A helical minibinder for a Bacillales group-specific protein

An aspartate flanked by glutamates marked one end of the site on the target, a group-specific protein from Bacillales. Beyond this acidic patch stretched a largely hydrophobic helical surface.

Target: MYKQLSSGVKISITRSISTSFELYLASIGWDDNKFSMEEFMKIWQQYFTENAAWFDKVPQDVLLSQEFHEELAQKIDEVIAKILSEKPTKKQIDSIEKMQKKLGTNFTYECKAEAAYVEQQLKEQITKED

Starting binder: MDEEEEFLELFEEFLEFFKKSHGNFSKEVYKIIKKLVDAADRDELRPARAAFLIVLLFFMDKFTTKINRLIRQRRRRKRRRRRRRFR

The predicted pose of the binder on its target:
């Protein structure tokens, strides 16, 4: 089952979820109205089949077990909830505030990952205008 | 028994399990499942890995409800900020 998996396999699972989630949200501009769990799942599945060690290392009988699917779904919930709840750093807040004052924009963000996305967008916009 | 035949047998057993346990498929989910089966049939995916991907599609709405709730809460907070500007 999931708990019996090696530390490296568990880390690979977690990383595949977090990376795919952030890629997906960036692809929809962090627009909550565009969020589709089905589309996220497609992106995560493509990511781990191509890039993640765990997909080849989890035994077949574990992969097909109902218990593993339930534990994996709980892990997805846990990882994404953490991403969405982690607060932006003071450095991010100050940096975004400064750039938005310069550009006259008012993009919002609620978590560290969203703040990172907004910061990147603002930096790109400043570069084009300078 | 080759990998393709073994995959088809596992897939049929899995579909029967899903029908017994859940009973509901959307047409959109079924279309995605067919694409994954077709990819496995072309030897792009191992049969067991393809079956696992199909399982994930069936379980998502039932196992990851927390994510949908969190996104809904974010939408509500963003709407409240917009209304605050008009007051």
């Amino acid at each position: 089952m999931y708990k019996q998996l090696s530390s490296g396999v568990k880390i690979s699972i977690t990383r595949s979820i977090s990376t795919s989630f952030e890629l997906y949200l960036a692809s929809i501009g962090w627009d909550d109205n565009k969020f589709s769990m089905e589309e996220f799942m497609k992106i995560w599945q493509q990511y781990f089949t191509e890039n993640a060690a765990w997909f080849d290392k989890v035994p077949q009988d574990v992969l097909l077990s109902q218990e593993f699917h339930e534990e994996l779904a709980q892990k997805i919930d846990e990882v994404i909830a953490k991403i969405l709840s982690e607060k932006p750093t003071k450095k991010q807040i100050d940096s975004i505030e400064k750039m938005q004052k310069k550009l006259g924009t008012n993009f919002t963000y609620e978590c560290k990952a969203e703040a990172a996305y907004v910061e990147q967008q603002l930096k790109e916009q400043i570069t084009k205008e300078d | 028994m080759d990998e393709e035949e073994e995959f088809l047998e596992l897939f049929e057993e899995f579909l029967e399990f899903f029908k017994k346990s859940h009973g509901n498929f959307s047409k959109e989910v079924y279309k995605i499942i067919k694409k994954l089966v077709d990819a496995a049939d072309r030897d792009e995916l191992r049969p067991a890995r393809a079956a696992f991907l199909i399982v994930l599609l069936f379980f998502m709405d039932k196992f990851t409800t927390k994510i949908n709730r969190l996104i809904r809460q974010r939408r509500r907070r963003k709407r409240r900020r917009r209304r605050r500007r008009f007051r």

The aspartate, target Asp32, faced basic side chains on the binder's fourth helix, while the third helix covered aromatic and aliphatic residues. All structures and effects on binding were computed, not measured. Each design altered the baseline, the best binder so far, and replaced residues always belonged to the binder.

1. Leucine in place of Val55, isoleucine in place of Met60 and histidine in place of Arg77 left predicted affinity about level, and the baseline stood. Leu55 still met target His69, while Ile60, in a loop, kept target Met41 but lost Met37. His77 exchanged a salt bridge to target Glu110 for a hydrogen bond, perhaps an adequate substitute.

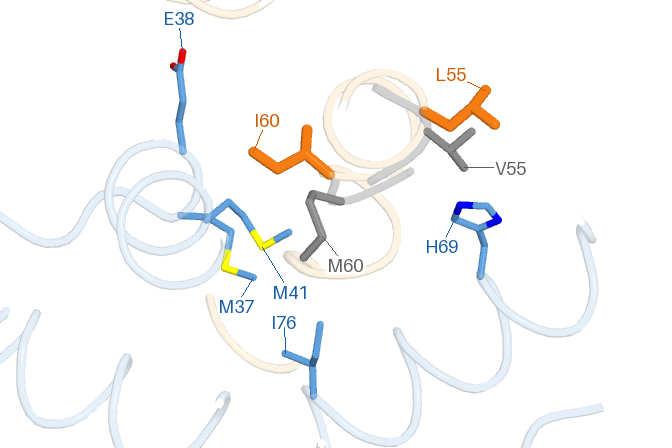
Isoleucine in place of Met60 and leucine in place of Val55 near target Met41 and His69, with old side chains gray, new ones orange and target residues blue. Only one of the repeated predictions is pictured each time, with dashes for its possible hydrogen bonds; only those that persist from model to model count as bonds in the text.

2. Glutamine in place of Ala48, serine in place of Val55 and asparagine in place of Lys78 gave a poorer predicted binder. The original residues had touched target Gln60, His69 and the Asp32–Glu114 pair, respectively. Losing the lysine's salt bridges may have mattered, but no reliable pose emerged.

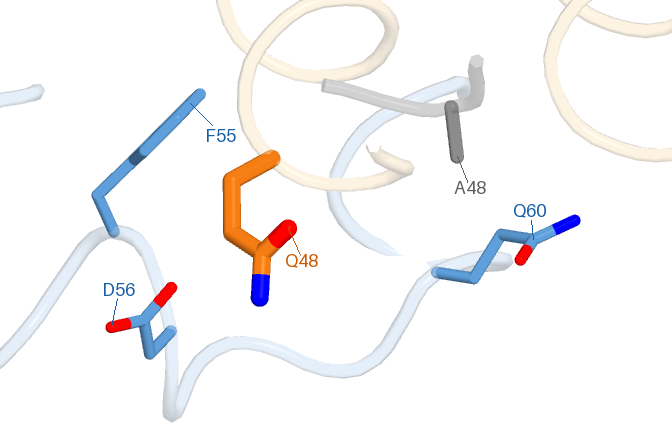
Glutamine in place of Ala48, overlaid on the earlier pose near target Phe55 and Gln60.

3. With tyrosine in place of Arg74 and tryptophan in place of Arg85, predicted affinity fell. Arg74, on the fourth helix, had formed salt bridges with target Asp32, Glu110 and Glu114, whereas Arg85 only grazed the target. The new pose was uncertain, but a neutral ring probably suited that acidic patch less well.

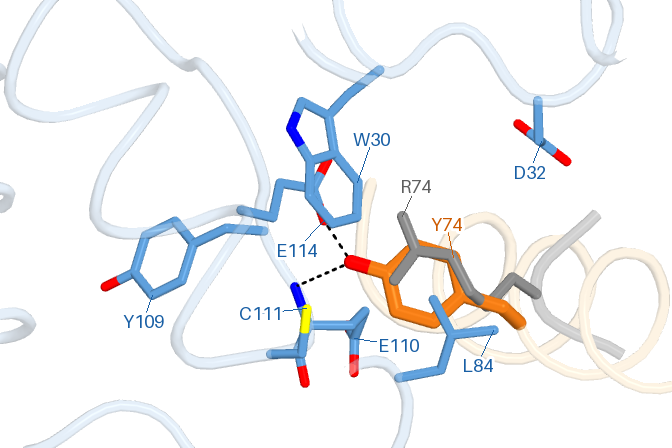
Tyrosine in place of Arg74 among target Trp30, Asp32, Glu110 and Glu114.

4. Glycine in place of Asp43 and leucine in place of Phe52 lowered predicted affinity. Asp43 had occupied a loop without lasting contacts, while third-helix Phe52 had nestled among target Phe48, Trp54, Phe55 and Phe68. Leucine may have filled that space poorly, or glycine loosened the loop; the complex could not be modelled dependably.

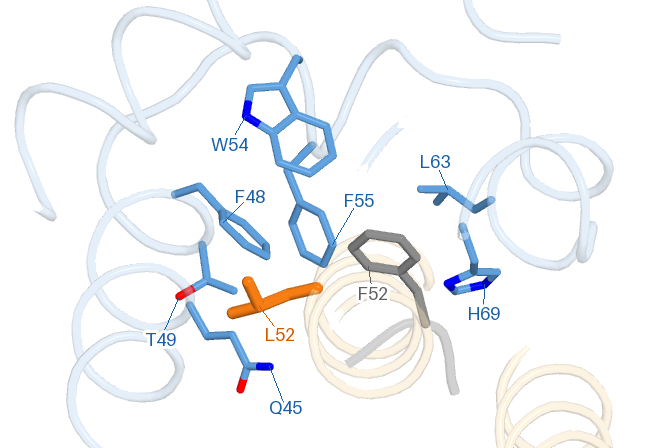
Leucine in place of Phe52, overlaid on the earlier pose near target Phe48, Trp54 and Phe55.

5. Glutamine in place of Glu28 and arginine in place of Phe63 made little difference to predicted affinity and were not kept. On the fourth helix, Arg63 retained target Ala73, left Glu70 and formed a salt bridge with Asp77. Gln28 made no stable contact, and gains and losses elsewhere may have balanced.

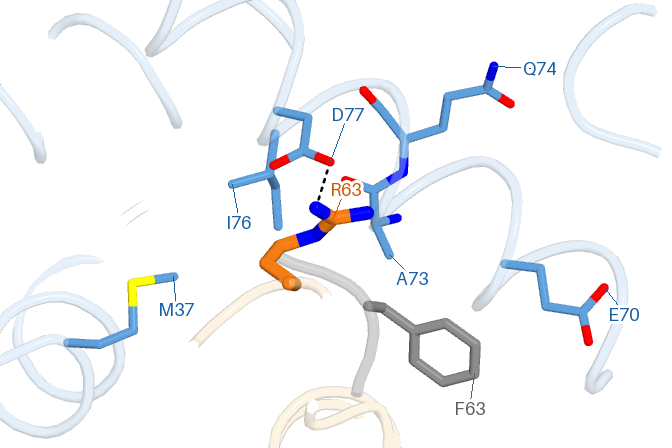
Arginine in place of Phe63 beside target Glu70, Ala73 and Asp77.

6. With isoleucine in place of Leu53 and serine in place of Arg74, predicted affinity fell steeply. Third-helix Leu53 had rested against target Phe48 and Phe55, and serine lacked the reach and charge that arginine brought to the acidic patch. Either replacement could have contributed, and no trustworthy pose was obtained.

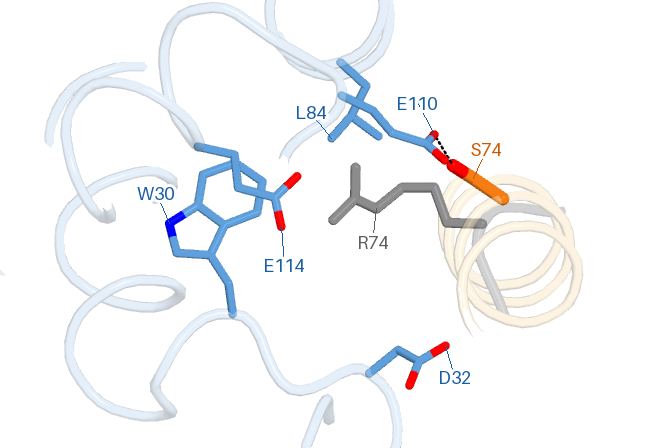
Serine in place of Arg74 near target Asp32, Glu110 and Glu114.

7. Isoleucine in place of Val29 and glutamate in place of Arg49 produced a comparable predicted binder, leaving the baseline unchanged. In a shifted pose, third-helix Glu49 kept target Phe55, lost Leu63 and hydrogen-bonded to Thr49, possibly offsetting lost packing. Ile29 had no consistent partner.

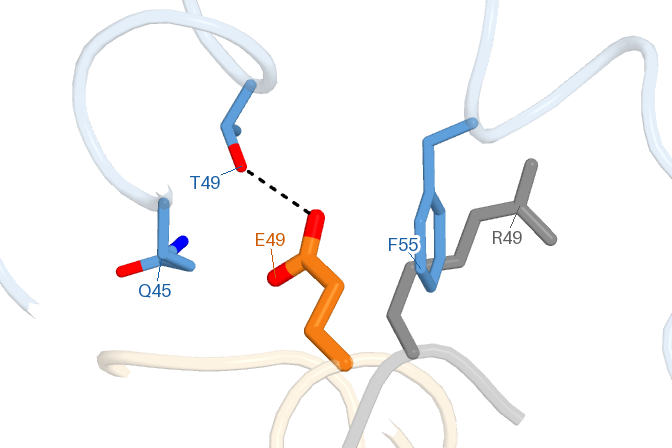
Glutamate in place of Arg49 near target Thr49 and Phe55, with the old binder overlaid on the new pose.

8. With glutamine in place of Glu13 and arginine in place of Leu70, predicted affinity rose, and both entered the baseline. Position 13 lay outside the interface. On the fourth helix, Arg70 preserved the leucine's contacts with target Ala81 and Leu84 and added a salt bridge to Asp77, a plausible benefit of a long chain with a charged tip. The binder also shifted, drawing its Phe52 away from target Trp54.

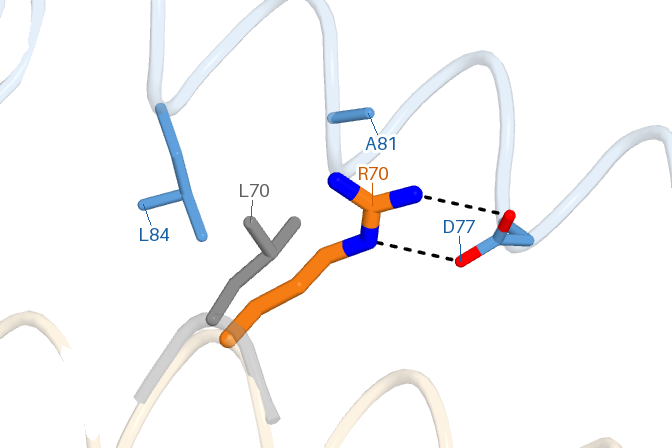
Arginine in place of Leu70 beside target Asp77, Ala81 and Leu84.

9. Glutamate in place of Met60 and tyrosine in place of Arg84 gave a better predicted binder, which became the baseline. Met60 had by then lost its steady contacts, and position 84 had none before or after. Glu60 hydrogen-bonded to target His69 and lay against Glu70 and Ala73, despite the neighbouring negative charge. Another shift brought the first helix onto target Gln60 and Leu64, which may also have helped.

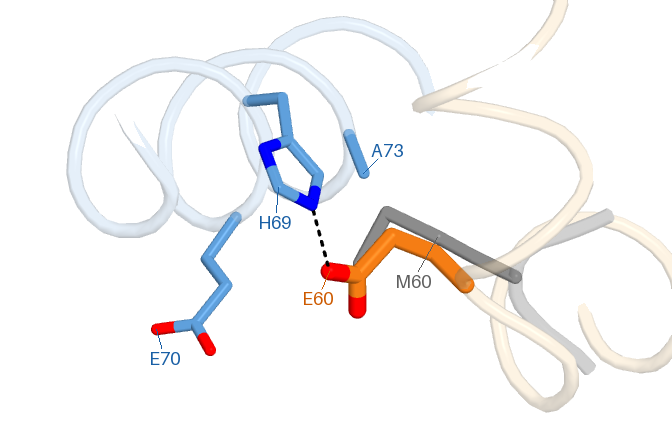
Glutamate in place of Met60 beside target His69, Glu70 and Ala73.

10. Phenylalanine in place of Lys62, leucine in place of Phe63 and glycine in place of Arg85 reduced predicted affinity. Phe63 now covered target Met37, Met41, Ala73 and Ile76; the smaller leucine lost Met41 and touched Asp77. Neither Phe62 nor Gly85 engaged the target. The pose moved and first-helix contacts with target Gln60 were lost, so the cost may have been distributed.

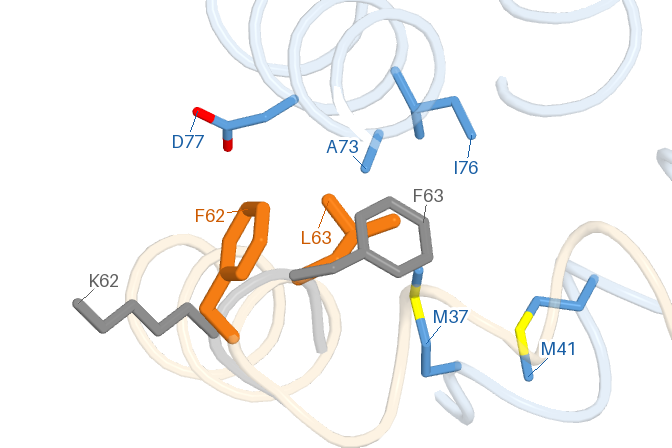
Leucine in place of Phe63 and phenylalanine in place of Lys62, with target Met37, Met41 and Ile76.

11. Leucine in place of Phe52, isoleucine in place of Phe59 and lysine in place of Arg75 raised predicted affinity, and all were carried forward. Position 52 had left the aromatic cluster it occupied before design 4, and leucine apparently sufficed against target Leu64. Position 59 remained unengaged, while Lys75 still touched target Asp32 but lost the backbone hydrogen bond. Binder Leu53 gained contact with target Leu63, though the contacts did not clearly explain the improvement.

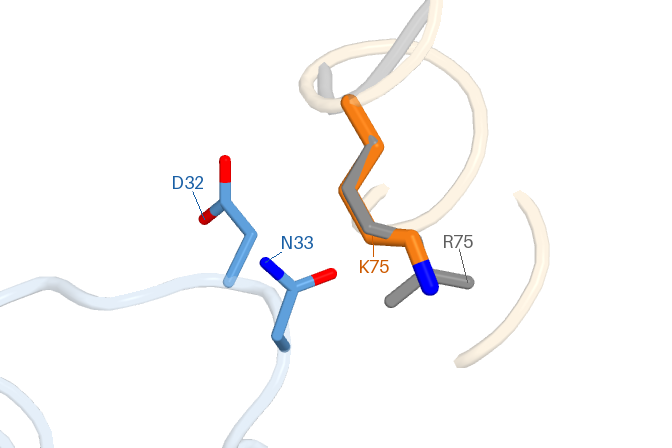
Lysine in place of Arg75 beside target Asp32 and Asn33.

12. Tyrosine in place of Leu53 and methionine in place of Arg87 made a much poorer predicted binder. Leu53 had fitted against target Trp54, Leu63 and Leu72; tyrosine traded Trp54 for Phe68, and first-helix contacts with target Gln60 and Leu64 were lost. Since terminal position 87 had no partner, the bulkier, more polar ring was the likelier cause.

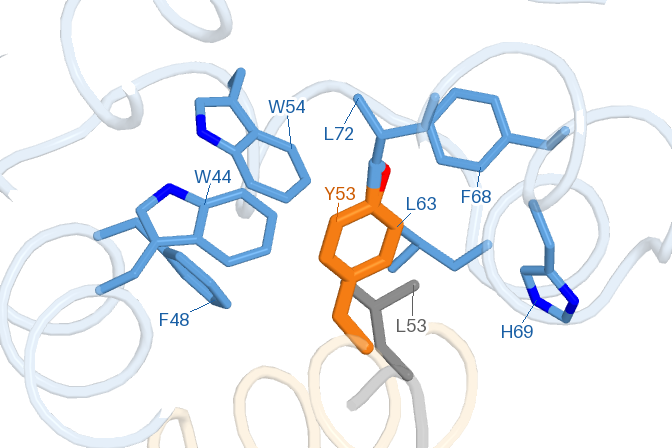
Tyrosine in place of Leu53 among target Trp54, Leu63, Phe68 and Leu72.

13. With arginine in place of Ile32, methionine in place of Leu56 and leucine in place of Phe63, predicted affinity fell. Second-helix position 32 stayed clear of the target. On the third helix, Met56 kept target His69 but lost Leu64, and binder Leu63 again missed target Met41. Thinner hydrophobic packing, including losses along the first helix, was a plausible explanation.

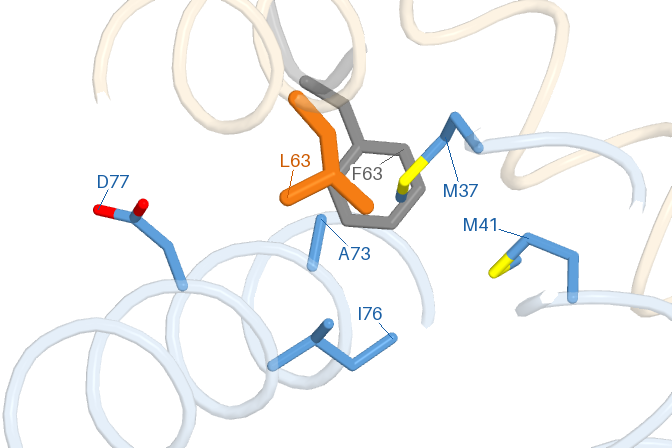
Leucine in place of Phe63 near target Met37, Met41 and Asp77.

14. Aspartate in place of Leu53, methionine in place of Leu56 and leucine in place of Phe63 sent predicted affinity sharply down. Asp53 abandoned the hydrophobic pocket for a hydrogen bond with target Gln45. In the shifted pose, binder Met56 moved to target Trp44 and Phe48, and Leu63 lacked the contact with target Met41. The latter two replacements also appeared in design 13, so the deeper fall probably reflected a charge unsuited to the pocket.

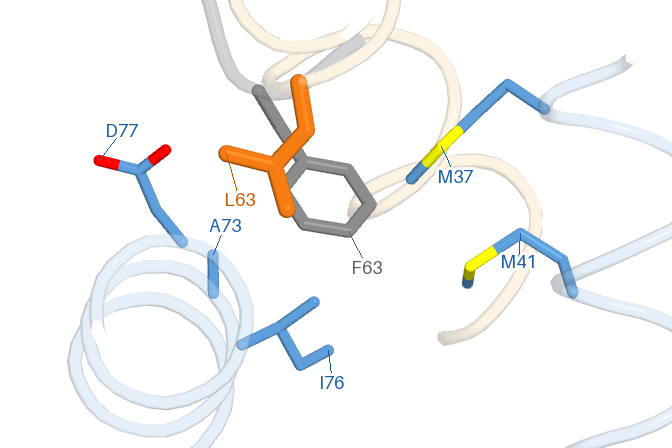
Leucine in place of Phe63 near target Met37, Ala73 and Ile76.

15. Valine in place of Leu36, alanine in place of Arg83 and glycine in place of Arg85 yielded a better predicted binder and a new baseline. These positions, in the second helix, fourth helix and tail, had no persistent target contact before or after. Binder Phe58 lost target Met37, leaving the gain unexplained by the contacts.

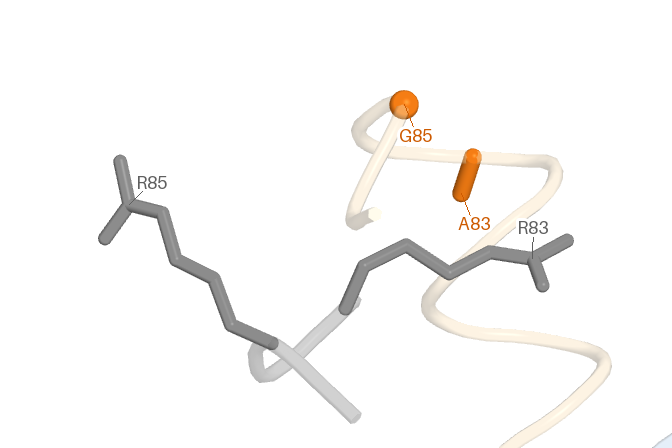
Glycine in place of Arg85 and alanine in place of Arg83, with the old binder overlaid on the new pose and no target residue nearby.

16. With arginine in place of Ile32, phenylalanine in place of Lys62 and valine in place of Ile67, predicted affinity fell far below the baseline. Only fourth-helix Ile67 had engaged the target, at Phe35, Met37 and Ile80. The shorter valine may have left a gap, but the pose was unresolved and both other replacements had appeared in poorer designs.

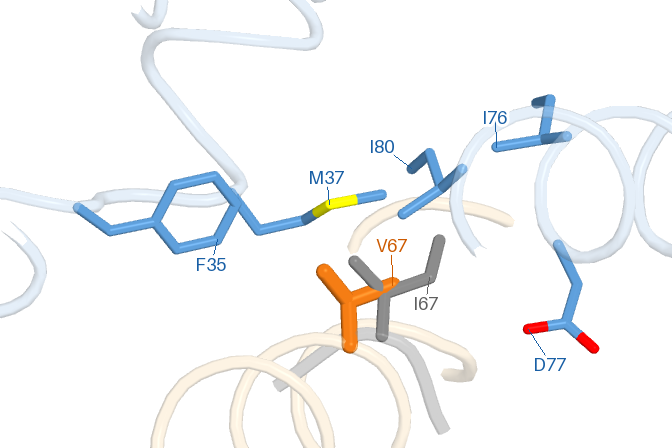
Valine in place of Ile67 near target Phe35, Met37 and Ile80.

Design 15 was the best overall, a far better predicted binder than the starting sequence, with a confidently modelled interface. It combined the replacements from designs 8, 9, 11 and 15.

Final binder: MDEEEEFLELFEQFLEFFKKSHGNFSKEVYKIIKKVVDAADRDELRPARAALLIVLLFIEDKFTTKINRRIRQRKRRKRRRRAYGFR

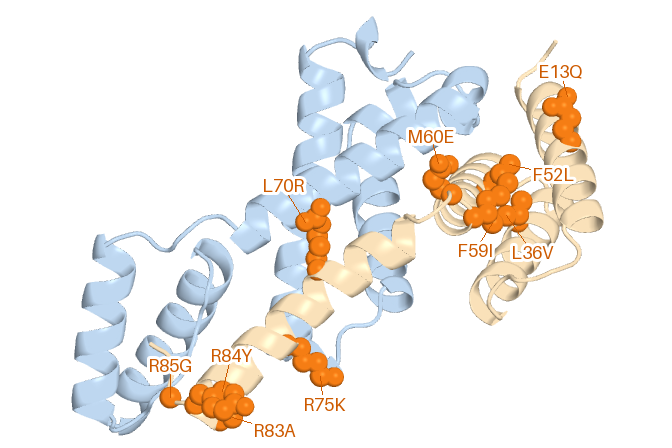
The final complex, with the target pale blue, the binder pale orange and side chains that differ from the start as orange spheres.

The predictions favored a hydrophobic centre with positive charge at one end. Binder Leu53, Ile54, Leu56 and Leu57 supplied aliphatic packing around target Trp44, Trp54, Leu64 and Leu72, while binder Phe63 and Ile67 covered the surface around target Met37. Basic Arg74, Arg77, Lys78 and Arg81 on the binder matched target Asp32, Glu110 and Glu114. Gains accompanied binder Arg70 reaching target Asp77 and binder Glu60 reaching target His69, although no replacement was tested alone.

The predictions disfavored designs with tyrosine or aspartate at binder position 53, smaller hydrophobic residues at 63 or 67, or neutral residues at 74 or 78. Position 52 suggested a caution: the side chain a position needed could depend on the pose, so its neighbours deserved a fresh look whenever the binder moved.